Q: The target is a phosphoadenosine phosphosulfate reductase family protein from Enterobacteriaceae, with this sequence: MSDTLLTEKILTGENVLRAAIARIEWIFETFPSVCLSFSGGKDSTVLFHLVAEVARRRKRHFSVLFIDWEAQYRCTIEHIQKMREMYHDVTETFYWVELP

The starting minibinder is: DEEEEKFLREIRRYSRALRRILSAVFRILRRNPDSLASNGDVVAFIFIYRDDDGSLSFAQIHYDKKTKKFRITEFRLSSN

The predicted pose of the binder on its target:
């Protein structure tokens, strides 16, 4: 039985998706306010899909914090708008923040 | 700024990707603590990143709006 520290578990590589979903579910169960930090990259987009799927199943909503520090404005804006349209049913507020 | 210096020291042990994200989130929330929708005293931020060895990791950041303190929990999703 896992009684080591919370953040590490037996890894098989085959359970990456299941592990991510389990953590996302725990976050929704534990916190009344959830915010996804979204960068527009590939891994971040996968996470967005996972968070949205869990939110739909649990009838929850979450906010999105976009930090624009690596992306080209035009491509990133179009991508964010697409994600916003796709998941408007489970997202509340999209915050777009530029860093100096 | 004492809180910023402490935060930067605490995150030095994290990978480059995680440090960049944490620094950005810290600066945003310090400048504009009301920029995010308030649903209580604690907000959980989640994100995914790749560590220096290419492993996929999931992180959650807890921000307490009243104390302005962060807690970071890492969760490794993949070993390669």
């Amino acid at each position: 039985m896992s009684d080591t520290l919370l953040t590490e578990k037996i890894l098989t590589g085959e359970n990456v998706l299941r592990a991510a979903i389990a953590r996302i579910e725990w976050i929704f169960e534990t916190f009344p306010s959830v915010c996804l930090s979204f960068s527009g990259g590939k891994d971040s987009t996968v996470l967005f899909h996972l968070v949205a799927e869990v939110a739909r199943r649990r009838k929850r909503h979450f906010s999105v914090l976009f930090i624009d520090w690596e992306a080209q404005y035009r491509c990133t804006i179009e991508h964010i708008q697409k994600m916003r349209e796709m998941y408007h049913d489970v997202t509340e507020t999209f915050y777009w923040v530029e860093l100096p | 700024d004492e809180e910023e210096e402490k935060f930067l020291r605490e995150i030095r042990r994290y990978s480059r990707a995680l440090r960049r994200i944490l620094s950005a989130v810290f600066r945003i929330l310090r400048r504009n603590p009301d920029s995010l929708a308030s649903n209580g005293d604690v907000v959980a931020f989640i994100f995914i990143y790749r560590d220096d060895d290419g492993s996929l990791s999931f992180a959650q950041i807890h921000y307490d709006k009243k104390t302005k303190k962060f807690r970071i929990t890492e969760f490794r999703l993949s070993s390669n």

A: Nothing here is measured in a lab; every structure and every effect is a computed prediction.

Q: What does swapping V to R at position 25, in the binder's second helix, do?

A: Predicted binding stays about the same, so the start remains the working design. Valine has no steady target contact, whereas arginine hydrogen-bonds to target S37 and forms a salt bridge with target E70. However, the binder shifts, and its R20 and A24 lose their packing on target W69 and I67, which may cancel the gain.

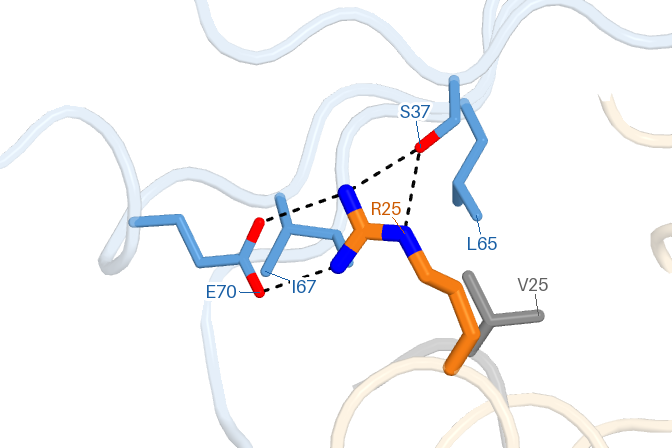
V to R at position 25 is shown with the old side chain gray, the new one orange, and target S37, L65, I67 and E70 blue. Throughout, dashed lines are the polar contacts of just the one model drawn; only those that persist from model to model count as bonds in the text.

Q: What about I to A at position 28, in the same helix?

A: This is predicted to improve binding, and it becomes the working design. Isoleucine rests on target V97, while alanine sits against target L65. Binder R27 now reaches target V97 and hydrogen-bonds to the backbone of target E98, and binder N32 meets target Y95. The smaller side chain probably lets its neighbours settle onto this surface.

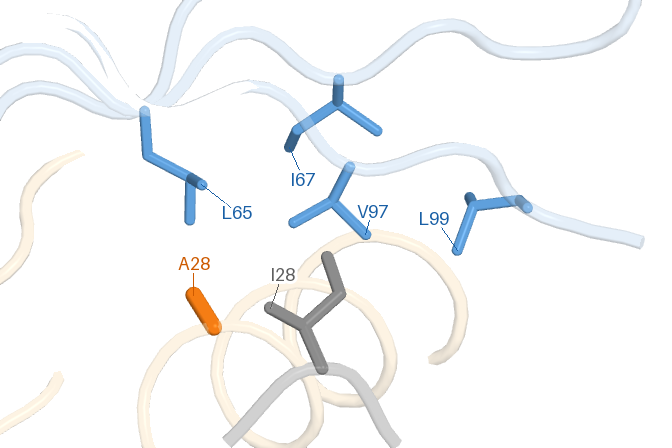
I to A at position 28 appears with target L65, I67, V97 and L99.

Q: And I to M at position 21, also in that helix?

A: Little changes in predicted binding, and the swap is not kept. The flexible methionine retains isoleucine's contact with target I67 and adds target S37, while binder R20 loses its hydrogen bond to the backbone of target W69.

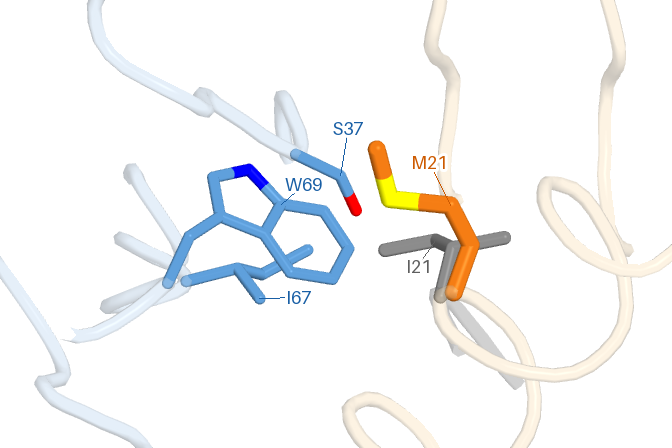
I to M at position 21 is drawn beside target S37, I67 and W69.

Q: How does F to R at position 75, in the binder's third strand, fare?

A: It is predicted to impair binding. Phenylalanine lies against target R23, and arginine replaces that packing with two positive charges close together, which probably repel. Binder R27 also loses its hold on target V97 and E98.

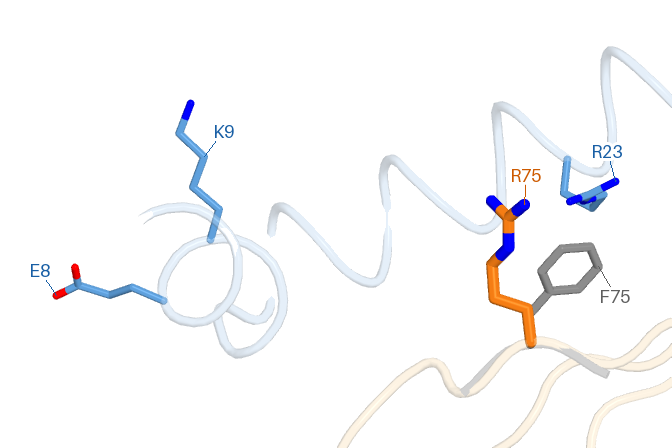
F to R at position 75 appears with target E8, K9 and R23.

Q: What happens with A to R at position 24, in the second helix?

A: The prediction is impaired binding. Alanine touches target I67 and V97, and arginine touches target I67 and L99 instead. Its binder neighbours R20, I21 and R27 all lose contacts, suggesting that the long side chain disturbs how the helix sits.

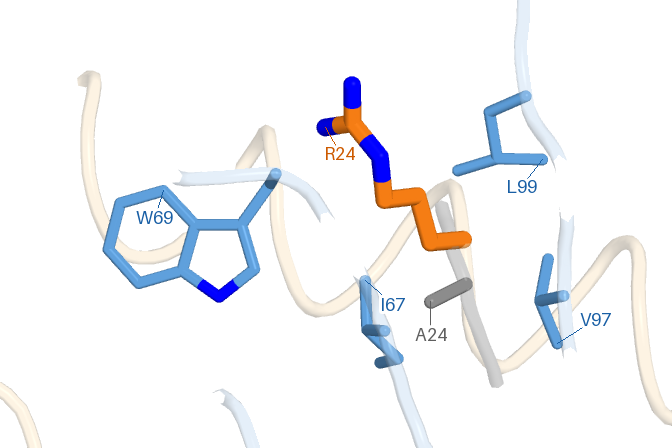
A to R at position 24 is shown among target I67, W69, V97 and L99.

Q: What about I to L at position 46, in the binder's first strand?

A: This is predicted to impair binding severely. Isoleucine nestles against target I27, L36 and V51, and of these leucine keeps only I27, although the backbone hydrogen bonds to target C35 and S37 survive. Binder F58 also comes off target I27. The two side chains match in size, so the fit seems to depend on isoleucine's branch next to the backbone, a shape that also suits strands.

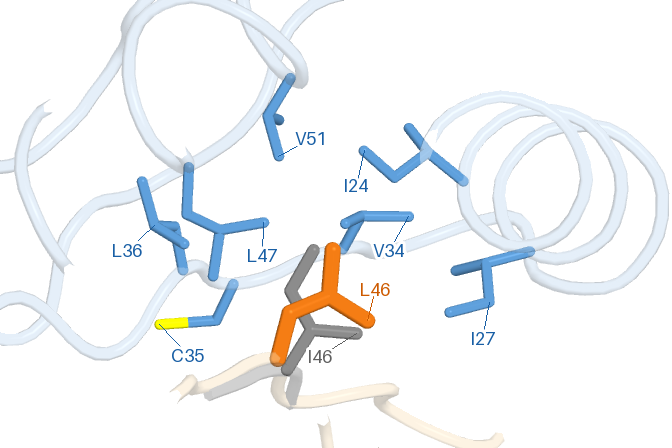
I to L at position 46 appears with target residues including I27, L36 and V51.

Q: And F to K at position 70, in the third strand?

A: Predicted binding is greatly impaired. Phenylalanine only grazes target T4, yet the lysine variant cannot be placed on the target with any confidence. So faint a contact does not explain the loss.

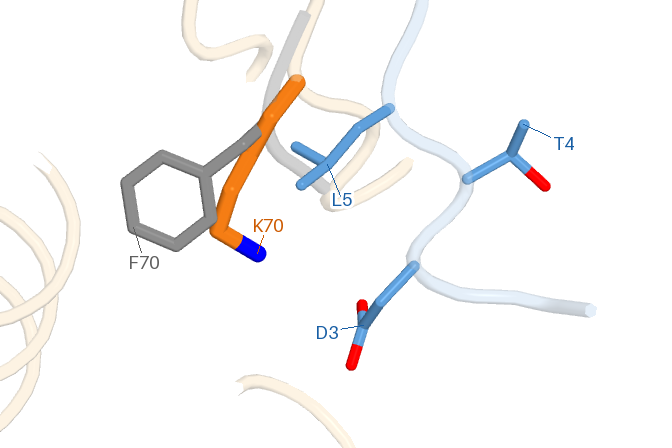
F to K at position 70 is drawn with target D3, T4 and L5.

Q: What does F to L at position 45, in the first strand, do?

A: It is predicted to impair binding sharply. Both residues contact target C35, but with leucine, binder R20, I21 and R27 lose contacts with target W69, I67 and V97. The larger ring may help brace the binder's helix against the target.

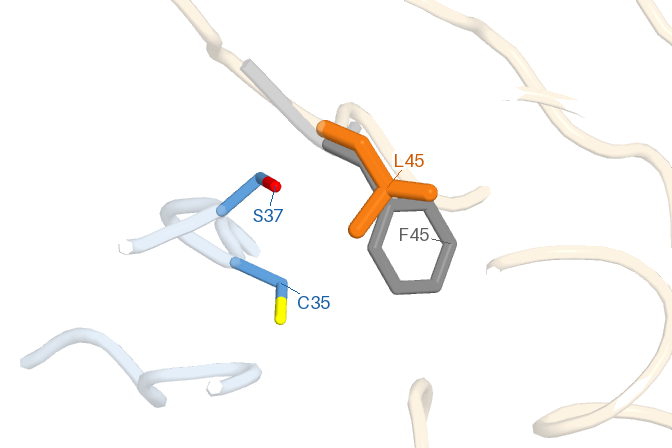
F to L at position 45 is shown beside target C35 and S37.

Q: How about K to R at position 69, in the third strand?

A: Predicted binding holds level, and lysine stays. It only brushes target D3, and arginine finds no steady partner, so neither positive side chain appears to contribute much.

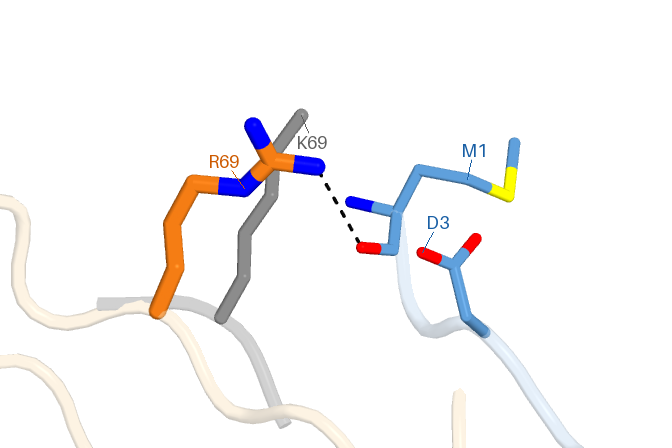
K to R at position 69 appears with target M1 and D3.

Q: What comes of A to W at position 44, in the first strand?

A: The swap is predicted to impair binding. Alanine sits against target F31 while its backbone pairs with target S33 and C35. Tryptophan touches target F31 and P32, but those backbone hydrogen bonds disappear and the binder shifts. Its bulk probably pries the paired strands apart here.

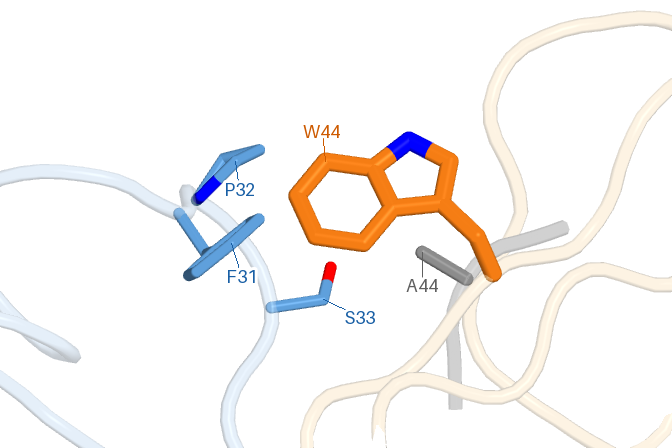
A to W at position 44 is shown with target F31, P32 and S33, the old binder laid onto the new pose.

Q: And A to V at position 44?

A: This leaves predicted binding essentially unchanged, so alanine stays. Valine preserves the backbone pairing and the contact with target F31, and adds target V34. There seems to be room for a modestly larger side chain, though no benefit.

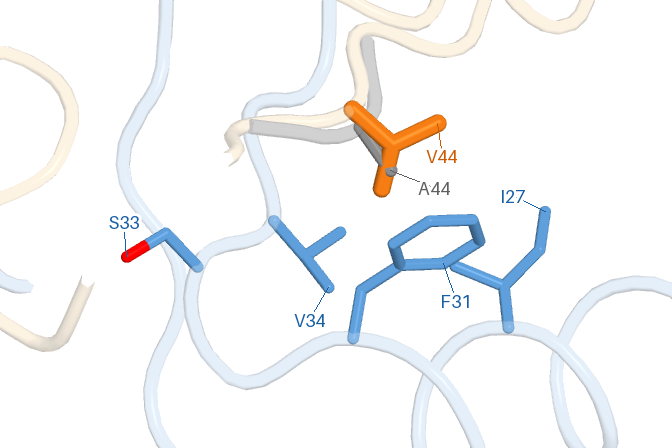
A to V at position 44 appears with target I27, F31, S33 and V34.

Q: What about S to N at position 38, in a binder loop?

A: The variant is predicted to bind about as well, and it is not carried forward. Serine skims target S33 and asparagine has no lasting contact, as fits a position at the edge of the interface.

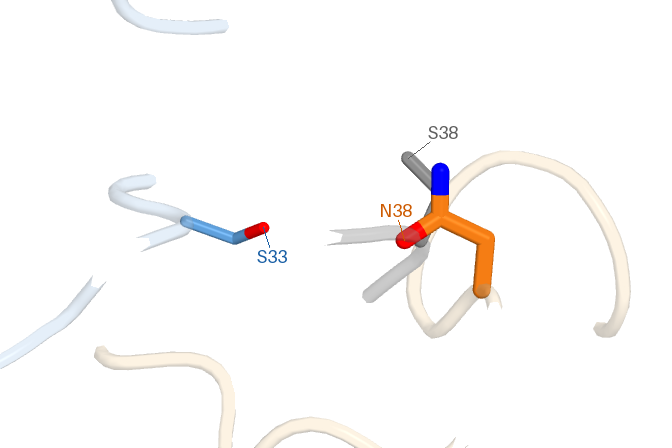
S to N at position 38 is drawn beside target S33.

Q: How does F to Q at position 47, in the first strand, turn out?

A: Binding is predicted to be impaired. Glutamine lies against target S37, as phenylalanine does. Elsewhere, binder F45 gains target L65, but binder R27 leaves target V97 and binder S35 loses its hydrogen bond to target Y95. The local contacts offer no clear cause.

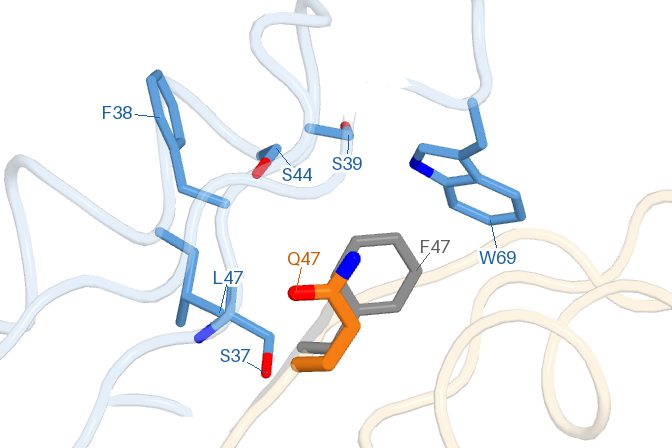
F to Q at position 47 appears with target residues including S37, S44 and L47.

Q: And F to G at position 47?

A: This is predicted to improve binding greatly, and it joins A28 in the working design. Glycine makes only glancing contact with target S37 and L47. On either side, though, binder I46 gains a further backbone hydrogen bond to target S37 and binder I48 reaches target S44. Some contacts go, including that of binder I46 with target V51. Removing the side chain plausibly lets the strand lie closer to the target.

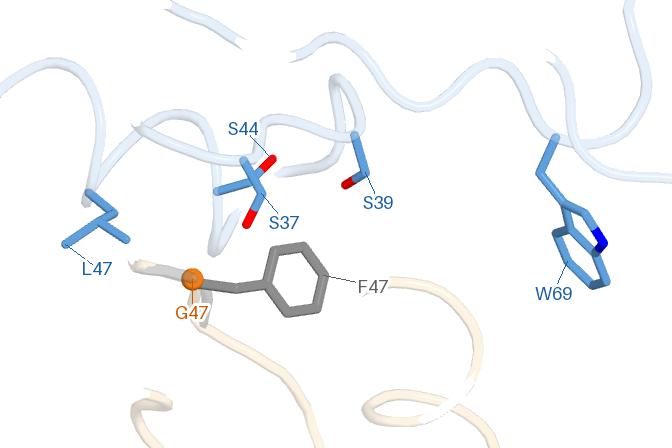
F to G at position 47 is shown with target S37, S39, S44, L47 and W69.

Q: What does H to E at position 62, in the binder's second strand, do?

A: Predicted binding improves, and the working design takes this swap too. Both side chains rest on target F31. With glutamate, binder N39 meets target P32 and makes a backbone hydrogen bond to target S33, and binder F58 gains target I24, while binder Q60 leaves target W26. No salt bridge appears, so the benefit may come from these surrounding adjustments.

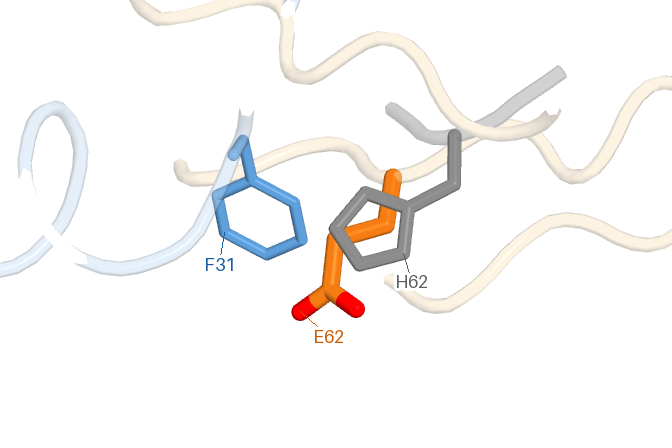
H to E at position 62 is drawn next to target F31.

Q: What about V to I at position 42, in the first strand?

A: No real change in binding is predicted, so valine remains. Either hydrophobic residue covers target F31. Binder S35 gains packing against target Y95, while binder N39 loses target P32 and S33.

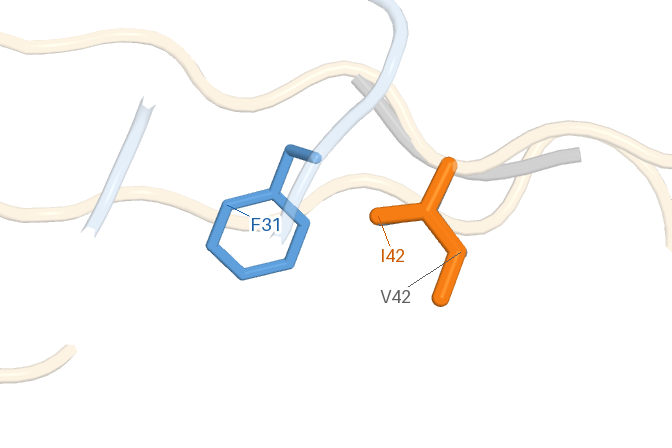
V to I at position 42 appears beside target F31.

Q: And I to R at position 46?

A: The swap is predicted to impair binding heavily. In the working design, isoleucine fits among target I27, V34 and L36. Arginine instead touches target F31 and hydrogen-bonds to target S33, keeping the backbone pairing with target C35 but not S37, and the binder adopts a different pose. The hydrophobic patch probably cannot accommodate a long, charged side chain.

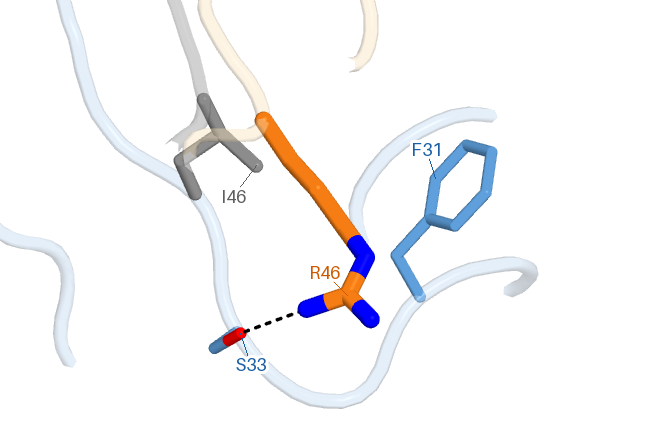
I to R at position 46 is shown with target F31 and S33, the old binder laid onto the new pose.

Q: How does F to Y at position 75 compare?

A: Predicted binding is much the same, and phenylalanine stays. Both rings lie against target I10 and R23. Tyrosine adds a hydrogen bond to that arginine, perhaps offset by binder F58 losing target I24 and I27.

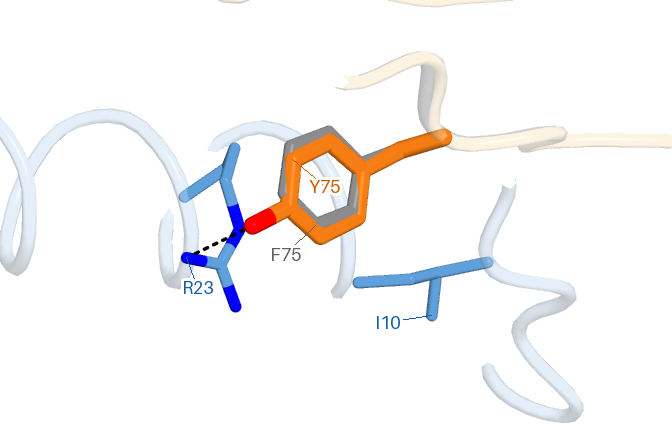
F to Y at position 75 appears with target I10 and R23.

Q: What happens with G to Q at position 47?

A: It is predicted to impair binding, so glycine stays. Glutamine contacts and hydrogen-bonds to target S37, which glycine hardly reaches, but binder I46 loses its extra backbone hydrogen bond to that serine. Close approach of the strand seems to matter more than a side-chain bond.

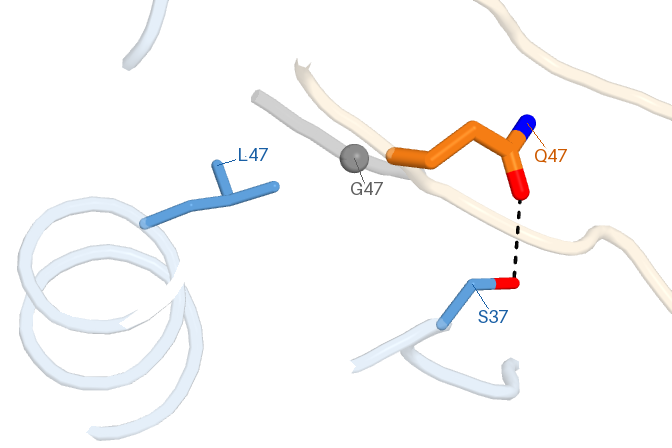
G to Q at position 47 is drawn with target S37 and L47.

Q: Which variant is best overall?

A: It combines I to A at position 28, F to G at position 47 and H to E at position 62. It is predicted to bind far better than the start, with a confidently modelled interface. Its sequence is: DEEEEKFLREIRRYSRALRRILSAVFRALRRNPDSLASNGDVVAFIGIYRDDDGSLSFAQIEYDKKTKKFRITEFRLSSN

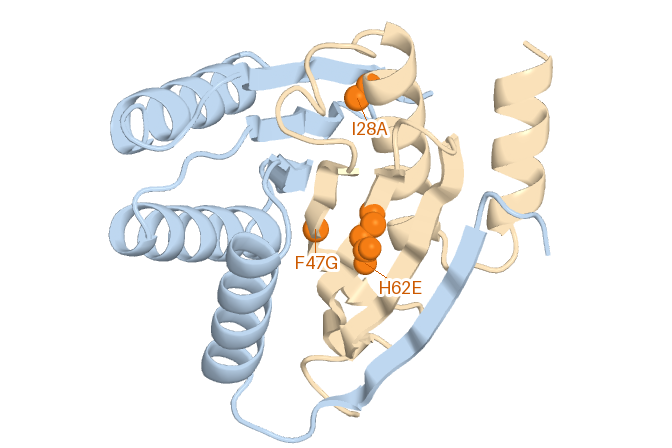
The whole final complex shows the target in pale blue and the binder in pale orange, with side chains that differ from the start as orange spheres.

Q: What does this target want from a binder?

A: The predictions favor backbone pairing in two places: binder A44 and I46 with target S33, C35 and S37, and binder I72, E74 and R76 with target L6, E8, I10 and T12. Along the binder's first strand, they favor valine or isoleucine at 42, alanine or valine at 44, phenylalanine at 45, isoleucine at 46 and glycine at 47. Elsewhere on the binder, they favor alanine at helix positions 24 and 28, glutamate at 62, phenylalanine at 70 and an aromatic ring at 75. Binder F58 on the target's helices and the salt bridge from binder R50 to target D43 also belong to the modelled interface, though no swap tests them.

The predictions argue against arginine at binder positions 24, 46 and 75, lysine at 70, tryptophan at 44, and phenylalanine or glutamine at 47. Even leucine at 45 or 46 is strongly disfavored, so shape appears to matter there as well as hydrophobicity.